A helical minibinder against a Lautropia mirabilis transcriptional regulator

The starting design was a 68-residue minibinder of four helices, lying across a transcriptional regulator from Lautropia mirabilis.

Starting design: SARERRRERLRALIRTYERLDDEDQKENVAEATAEIYGIDATLLVVRDPPSATPEAFELARRVPRLMA

Target, possibly one domain of the protein: MQVRLIKNDQDCAAALARIAELASGNLVPDSPEHDEYRLLSLVIKDYESRTVPQEQADPIDTILFYMDQMGLSRKDMVAYLGSLPRVSEVLSRRRRLTLAMMRRLNEGLGIPLDILVRPYELERGAGSAMRVAGQEGLALV

The two are predicted to dock like this:
Amino acid sequence: MQVRLIKNDQDCAAALARIAELASGNLVPDSPEHDEYRLLSLVIKDYESRTVPQEQADPIDTILFYMDQMGLSRKDMVAYLGSLPRVSEVLSRRRRLTLAMMRRLNEGLGIPLDILVRPYELERGAGSAMRVAGQEGLALV
Amino acid sequence: SARERRRERLRALIRTYERLDDEDQKENVAEATAEIYGIDATLLVVRDPPSATPEAFELARRVPRLMA
């Protein structure tokens, strides 16, 4: 099997099409097909990481997306975020997520903690006293 | 743009996931997605309306488990 460089987006797309073909088959562990699949994954990963700037998902947008996909209303979010006023404030970026909220969101909805802990800007004028209740609370414990 | 072409490549992988019925094959595609793109790129693409299907959301939920 010859090693081929991925030099451009067309090469990358062809390699991904091959990944899809291999993944759609019977990938027996330690088979030549499985080795090809793993090698291509590594080469594509290298290309994608070097050629396109990394983007990060925003915590609040991610919560809103999960709510939409899971059919959850603001009332349903009380279990994770507290009261209805608290839910409204968090989802409109007027109040920060606390660590307790993040834990409940992760445990109950499966939203990745790595996303939930990310910094984000609050709405202009929101929480002028810099709401730290959740972070302050978890830092104390 | 380079960003849009990357998104197109990832959308193609997501479509493969969506059309497969076999759970082992779906898992193979999910592993490649997690390895190559990670959760952020996957979520950002899946959130766009044409890609926001129940199957694409399920893929986005598998990716973090496979990265752990």

Arginines on the binder's first helix paired with target D9, E48 and E55. The second helix ran past target A23, Y37 and K45, while the third and fourth covered a largely hydrophobic patch around target F65 and Y66. All structures and outcomes here came from computational prediction rather than experiment. Each variant was made from the best design so far, the incumbent, and compared with it.

The first mutation, K26R, replaced a second-helix lysine that had no lasting contact with the target. The variant showed essentially unchanged predicted binding and was not kept. Arginine found no partner either, so the exchange of positive side chains probably went unfelt at the interface.

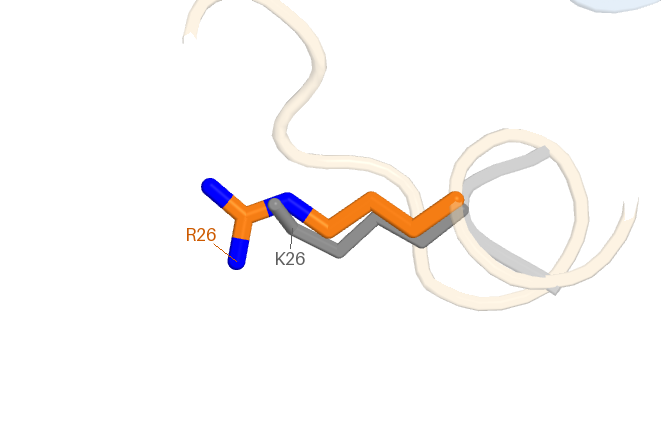
Binder mutation K26R, with the old side chain gray and the new one orange; target residues, otherwise blue, are too distant to be drawn. Throughout, dashed lines are the polar contacts of just the one model drawn; the text follows the consensus of the predictions, so the two can differ.

Y37F and R61L were made together. Binder Y37, on the second helix, lay against target L16 and E48 and hydrogen-bonded to the latter; R61, on the fourth, rested on target Y66. The pair made for a worse predicted binder. F37 touched only E48, without the hydrogen bond, and although L61 still met Y66, binder F57 lost target Y66 and M70. The missing hydroxyl was a plausible cause, but neither mutation was tested alone.

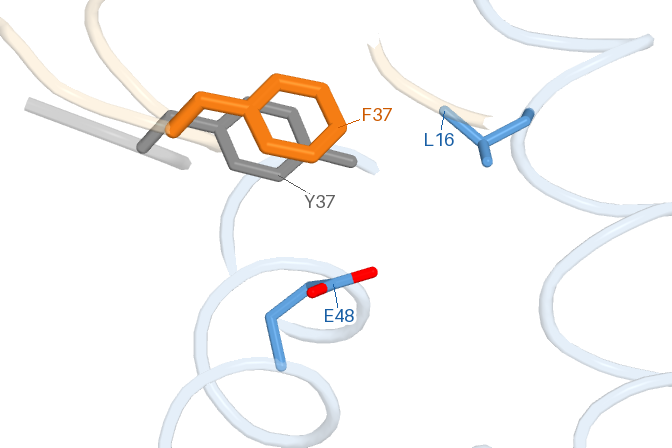
Y37F beside target L16 and E48.

The next variant combined R9K and V46A. On the first helix, R9 bridged target D9 and E48 and lay along C12, A13 and L16; on the third, V46 touched target F65. Relative to the incumbent, the mutations seemed to disfavor complex formation in the model. Lysine kept the salt bridges but lost A13, alanine hardly reached F65, and binder Y37 lost its hydrogen bond to target E48. Either smaller side chain may have loosened the fit.

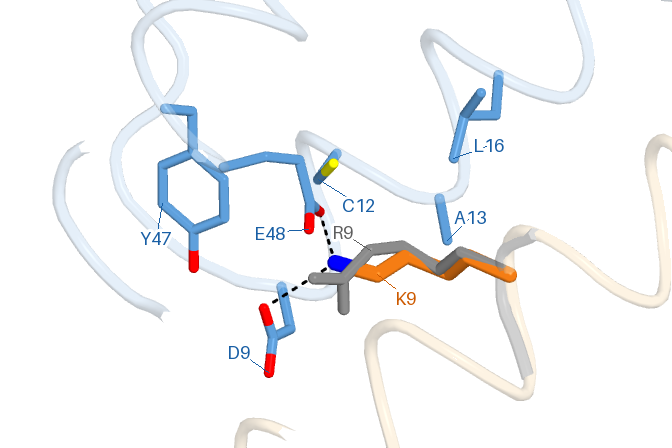
R9K among target D9, C12, A13, L16, Y47 and E48.

N28Q lengthened a second-helix residue that touched target A23 and L27 and shared a backbone hydrogen bond with target Y37. This form was predicted to perform on a par with the incumbent and was set aside. Glutamine kept those contacts and added hydrogen bonds to the target backbone at A23 and G25. Elsewhere, binder R6 lost its salt bridge to target E48, perhaps offsetting them.

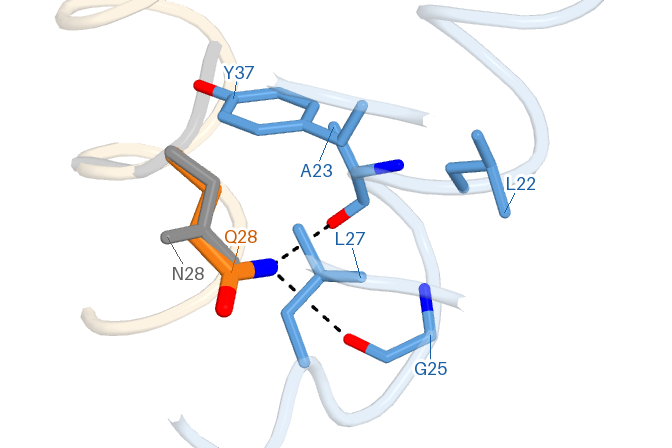
N28Q with target L22, A23, G25, L27 and Y37.

R3Q and R7K altered the first helix, where R3 formed a salt bridge with target E55 and R7 only grazed it. The changes did not appreciably alter computed affinity. Q3 settled against target V52, K7 had no regular partner, and binder R6 gained a hydrogen bond to target Q54. The ion pair near the helix end thus appeared replaceable.

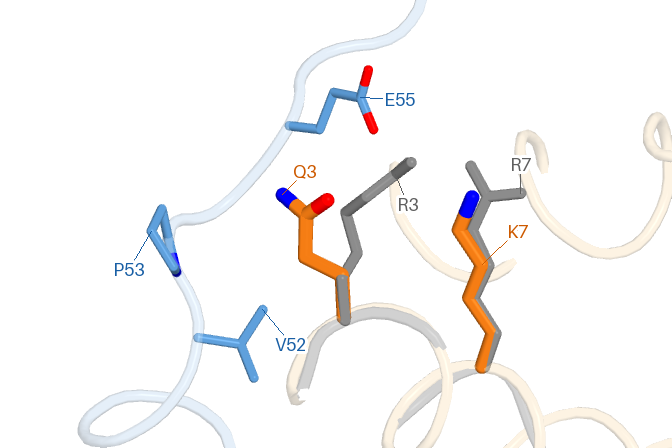
R3Q and R7K near target V52, P53 and E55.

E35P replaced a second-helix glutamate that was paired with target K45. For predicted binding, the result was a loss relative to the incumbent. Proline scarcely reached K45, although binder I36 now met it and binder L13 met target L16. Proline lacks the amide hydrogen that a helix uses for backbone bonding, so a disturbed helix may have mattered more than the lost charge.

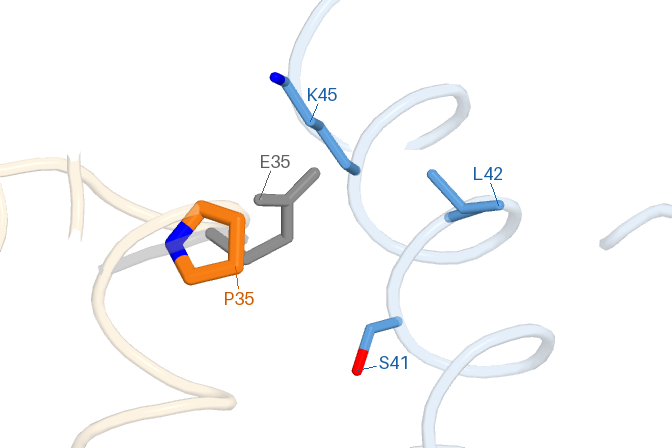
E35P facing target S41, L42 and K45.

N28Q then returned alongside A52P. Binder N28 contacted target A23, L27 and Y37, while A52, in the loop between the third and fourth helices, brushed target F65 and Q69. The variant showed improved predicted binding and became the incumbent. Q28 again bonded to the target backbone, and P52 sat against F65 and Q69; binder L43 gained target T62 as V46 left F65. Since N28Q alone had been neutral, the proline probably made the difference, by itself or with Q28, perhaps by stiffening the loop while supplying a nonpolar surface.

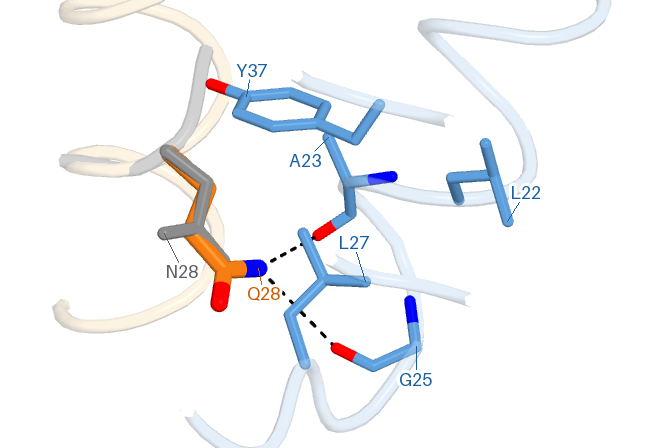
N28Q amid target L22, A23, G25, L27 and Y37.

A32L enlarged a second-helix alanine that lay against target Y37 and shared a backbone hydrogen bond with it. The mutation made for a far worse predicted binder. The model could no longer place the binder reliably, so no new contacts could be read. Leucine was probably too large for a spot where the two helices approached so closely.

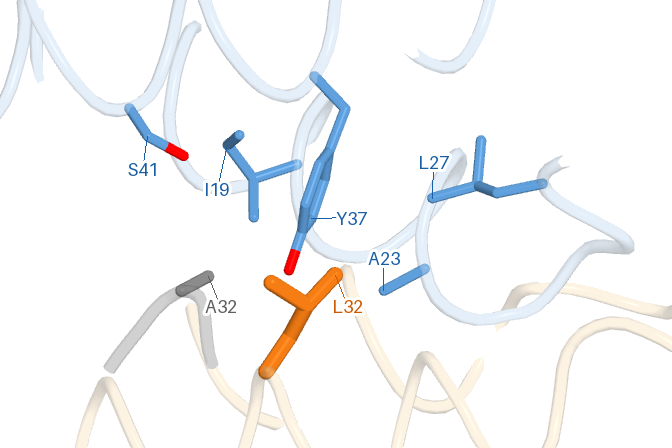
A32L laid onto the earlier design's pose, with target I19, A23, L27, Y37 and S41.

R7A was paired with R47M. Binder R7 had no persistent contact, and R47, on the third helix, leaned on target F65. In the model, the pair seemed to leave complex formation unaffected, and the incumbent stayed. A7 remained unengaged, M47 touched target D61 and F65, and binder V46 regained F65. Methionine apparently stood in for the nonpolar stem of arginine.

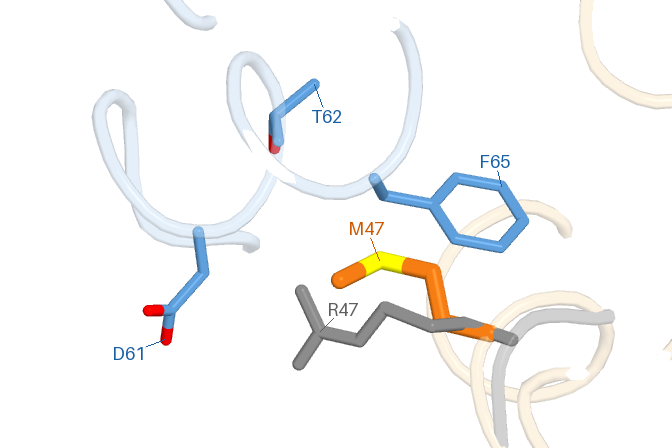
R47M beside target D61, T62 and F65.

A32R and E35D changed both the alanine against target Y37 and the glutamate paired with target K45. This form was predicted to perform far worse than the incumbent, and no dependable arrangement of the complex emerged. Crowding by arginine would agree with the leucine result, although aspartate, shorter than glutamate and less suited to helices, may have contributed.

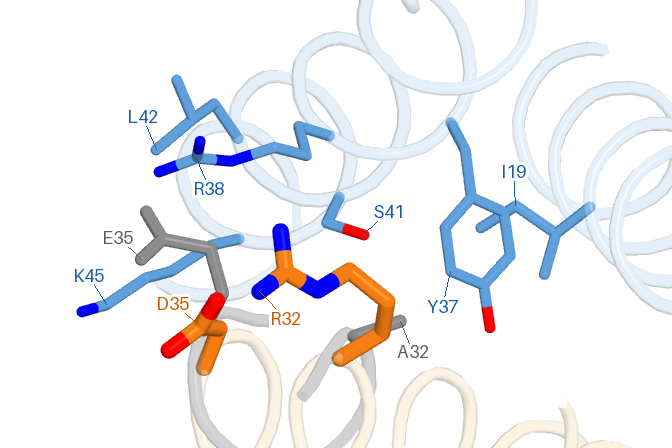
A32R and E35D with target I19, Y37, R38, S41, L42 and K45.

P49M replaced a proline in the loop after the third helix, where it made no sustained contact with the target. The change increased predicted affinity, and it joined N28Q and A52P in the incumbent. Methionine did not engage the target either, so the contacts did not explain the gain; an effect on the loop's shape was one possibility.

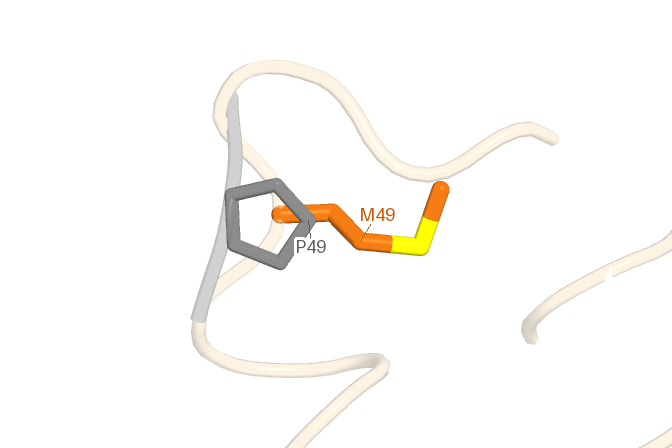
P49M, with no target residue near enough to be drawn.

R61Q removed the charge from the fourth-helix residue resting on target Y66. The computed result for binding was parity with the incumbent. Glutamine only skimmed target Y66 and L109, which suggested that the arginine's contact had contributed little.

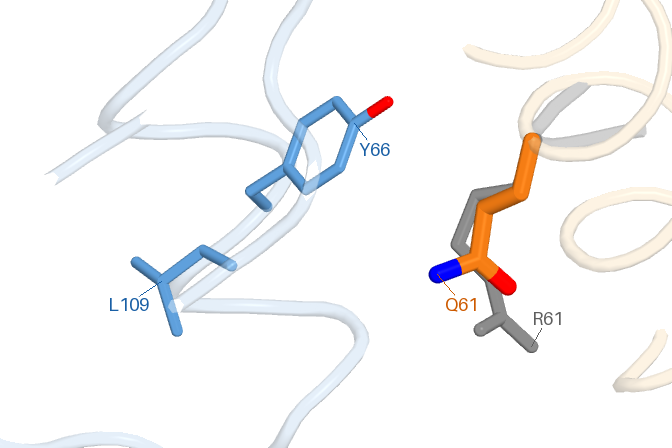
R61Q near target Y66 and L109.

A32F put an aromatic ring in place of the alanine against target Y37. The variant showed sharply reduced predicted binding. Its position on the target became uncertain, as with leucine and arginine, and lack of room was again the likely reason.

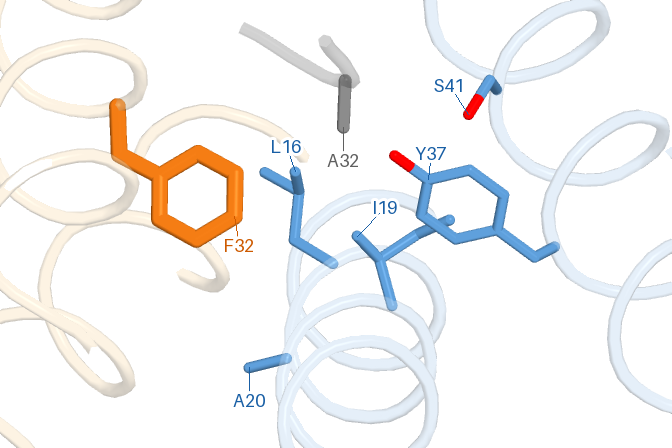
A32F laid onto the earlier design's pose, with target L16, I19, A20, Y37 and S41.

A32V came with R47M, at the positions touching target Y37 and F65 respectively. Together they made for an essentially unchanged binder in the prediction and were not kept. Valine touched target I19 and Y37, but the backbone hydrogen bond to Y37 was gone, as was that from binder Q28 to target G25. M47 met target D61 and F65, while binder I36 gained target K45 and P52 gained F65. The site seemed to admit a compact valine, perhaps trading hydrogen bonding for packing.

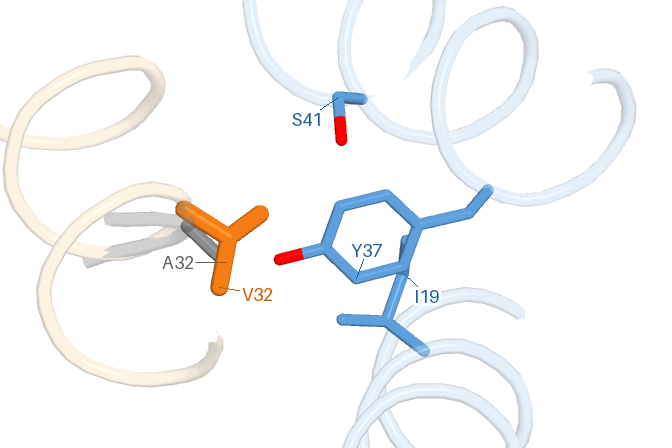
A32V beside target I19, Y37 and S41.

R47M was then made alone, replacing the arginine on target F65. It seemed to leave modelled complex formation unaffected. Methionine again lay against target D61 and F65, and binder P52 again reached F65. This neutrality made it unlikely that R47M had been masking a large penalty from valine in the preceding variant.

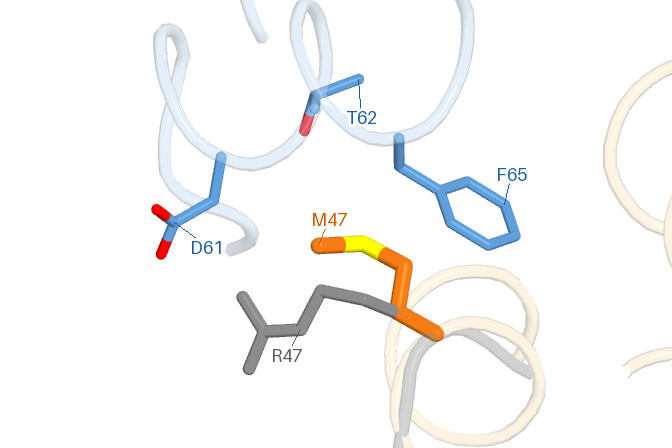
R47M with target D61, T62 and F65.

A12F enlarged a first-helix alanine that had no consistent target contact. The form was predicted to perform on a par with the incumbent and was not retained. The ring spread over target L16, A17 and A20, and binder L13 also reached target L16. There was evidently room here, but the contacts did not reveal why the extra packing brought no advantage.

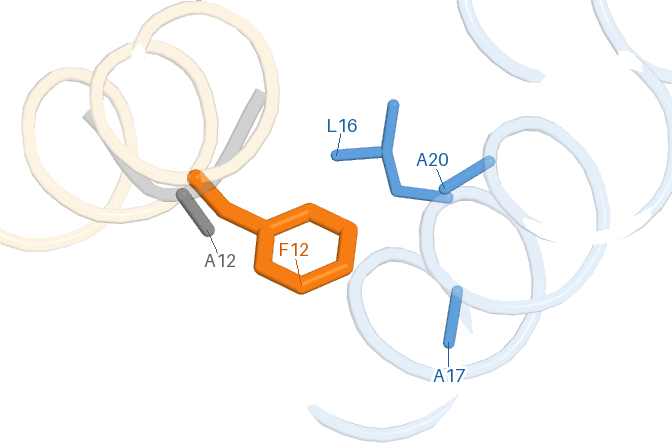
A12F facing target L16, A17 and A20.

E35R reversed the charge of the glutamate that lay against target K45 and formed a salt bridge with it. The change did not appreciably alter predicted affinity. Arginine lost that pairing and sat near the like charge of target R38. The salt bridge therefore appeared dispensable, and because arginine suits a helix, the result supported a backbone explanation for the earlier loss with proline.

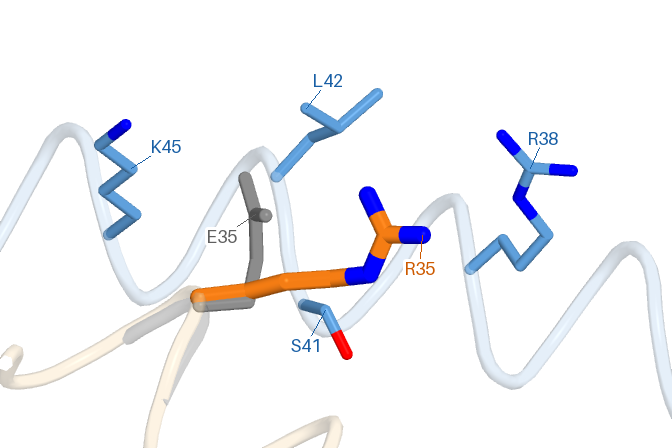
E35R near target R38, S41, L42 and K45.

L43M replaced a third-helix leucine seated on target T62 and F65. The outcome for predicted binding was a loss relative to the incumbent. Methionine kept those neighbors and also reached target Y66, P112 and I115, while binder I39 gained target D114. The wider contact did not account for the loss; possibly the branched leucine fitted better, or the more flexible methionine cost more to hold still.

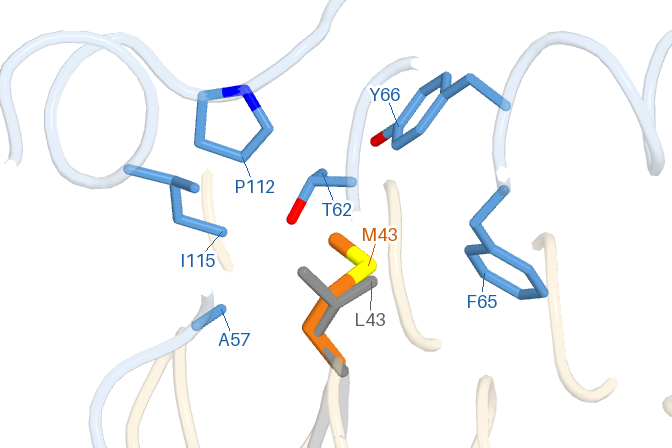
L43M among target A57, T62, F65, Y66, P112 and I115.

The best design overall carried N28Q, P49M and A52P. It was predicted to bind better than the starting design, and its interface was modelled with confidence.

Final design: SARERRRERLRALIRTYERLDDEDQKEQVAEATAEIYGIDATLLVVRDMPSPTPEAFELARRVPRLMA

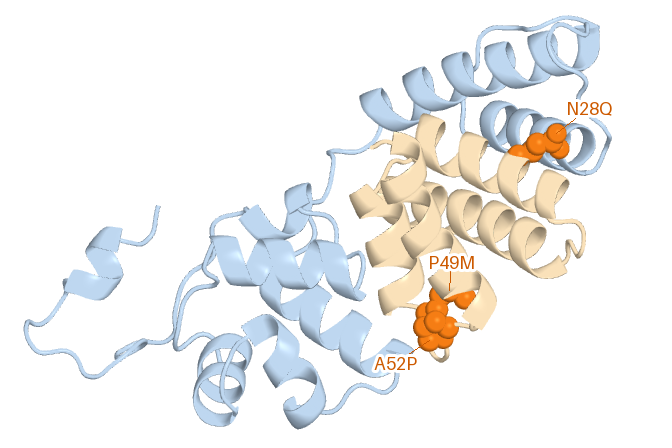
The whole final complex, with the target pale blue, the binder pale orange and the side chains that differ from the start as orange spheres.

Taken together, the predictions favored a binder that met target D9, L16 and E48 with side chains able both to pack and to form polar bonds: arginine at binder position 9 and tyrosine at 37, though each was changed only alongside another mutation. Against target Y37 they favored a small residue at binder position 32, alanine or at most valine. Around target F65 they favored nonpolar contact, with leucine at binder position 43 and the untested F57 nearby. In the binder's adjoining loop they preferred methionine to proline at 49, and proline to alanine at 52, the latter in company with Q28 bonding to the target backbone.

The predictions argued most strongly against bulk at binder position 32, and also against proline at 35 and methionine at 43. They were largely indifferent to the charge changes tried at binder positions 3, 7 and 47, to glutamine at 61 and to arginine at 35. Added contacts alone, as at position 12, did not ensure better predicted binding.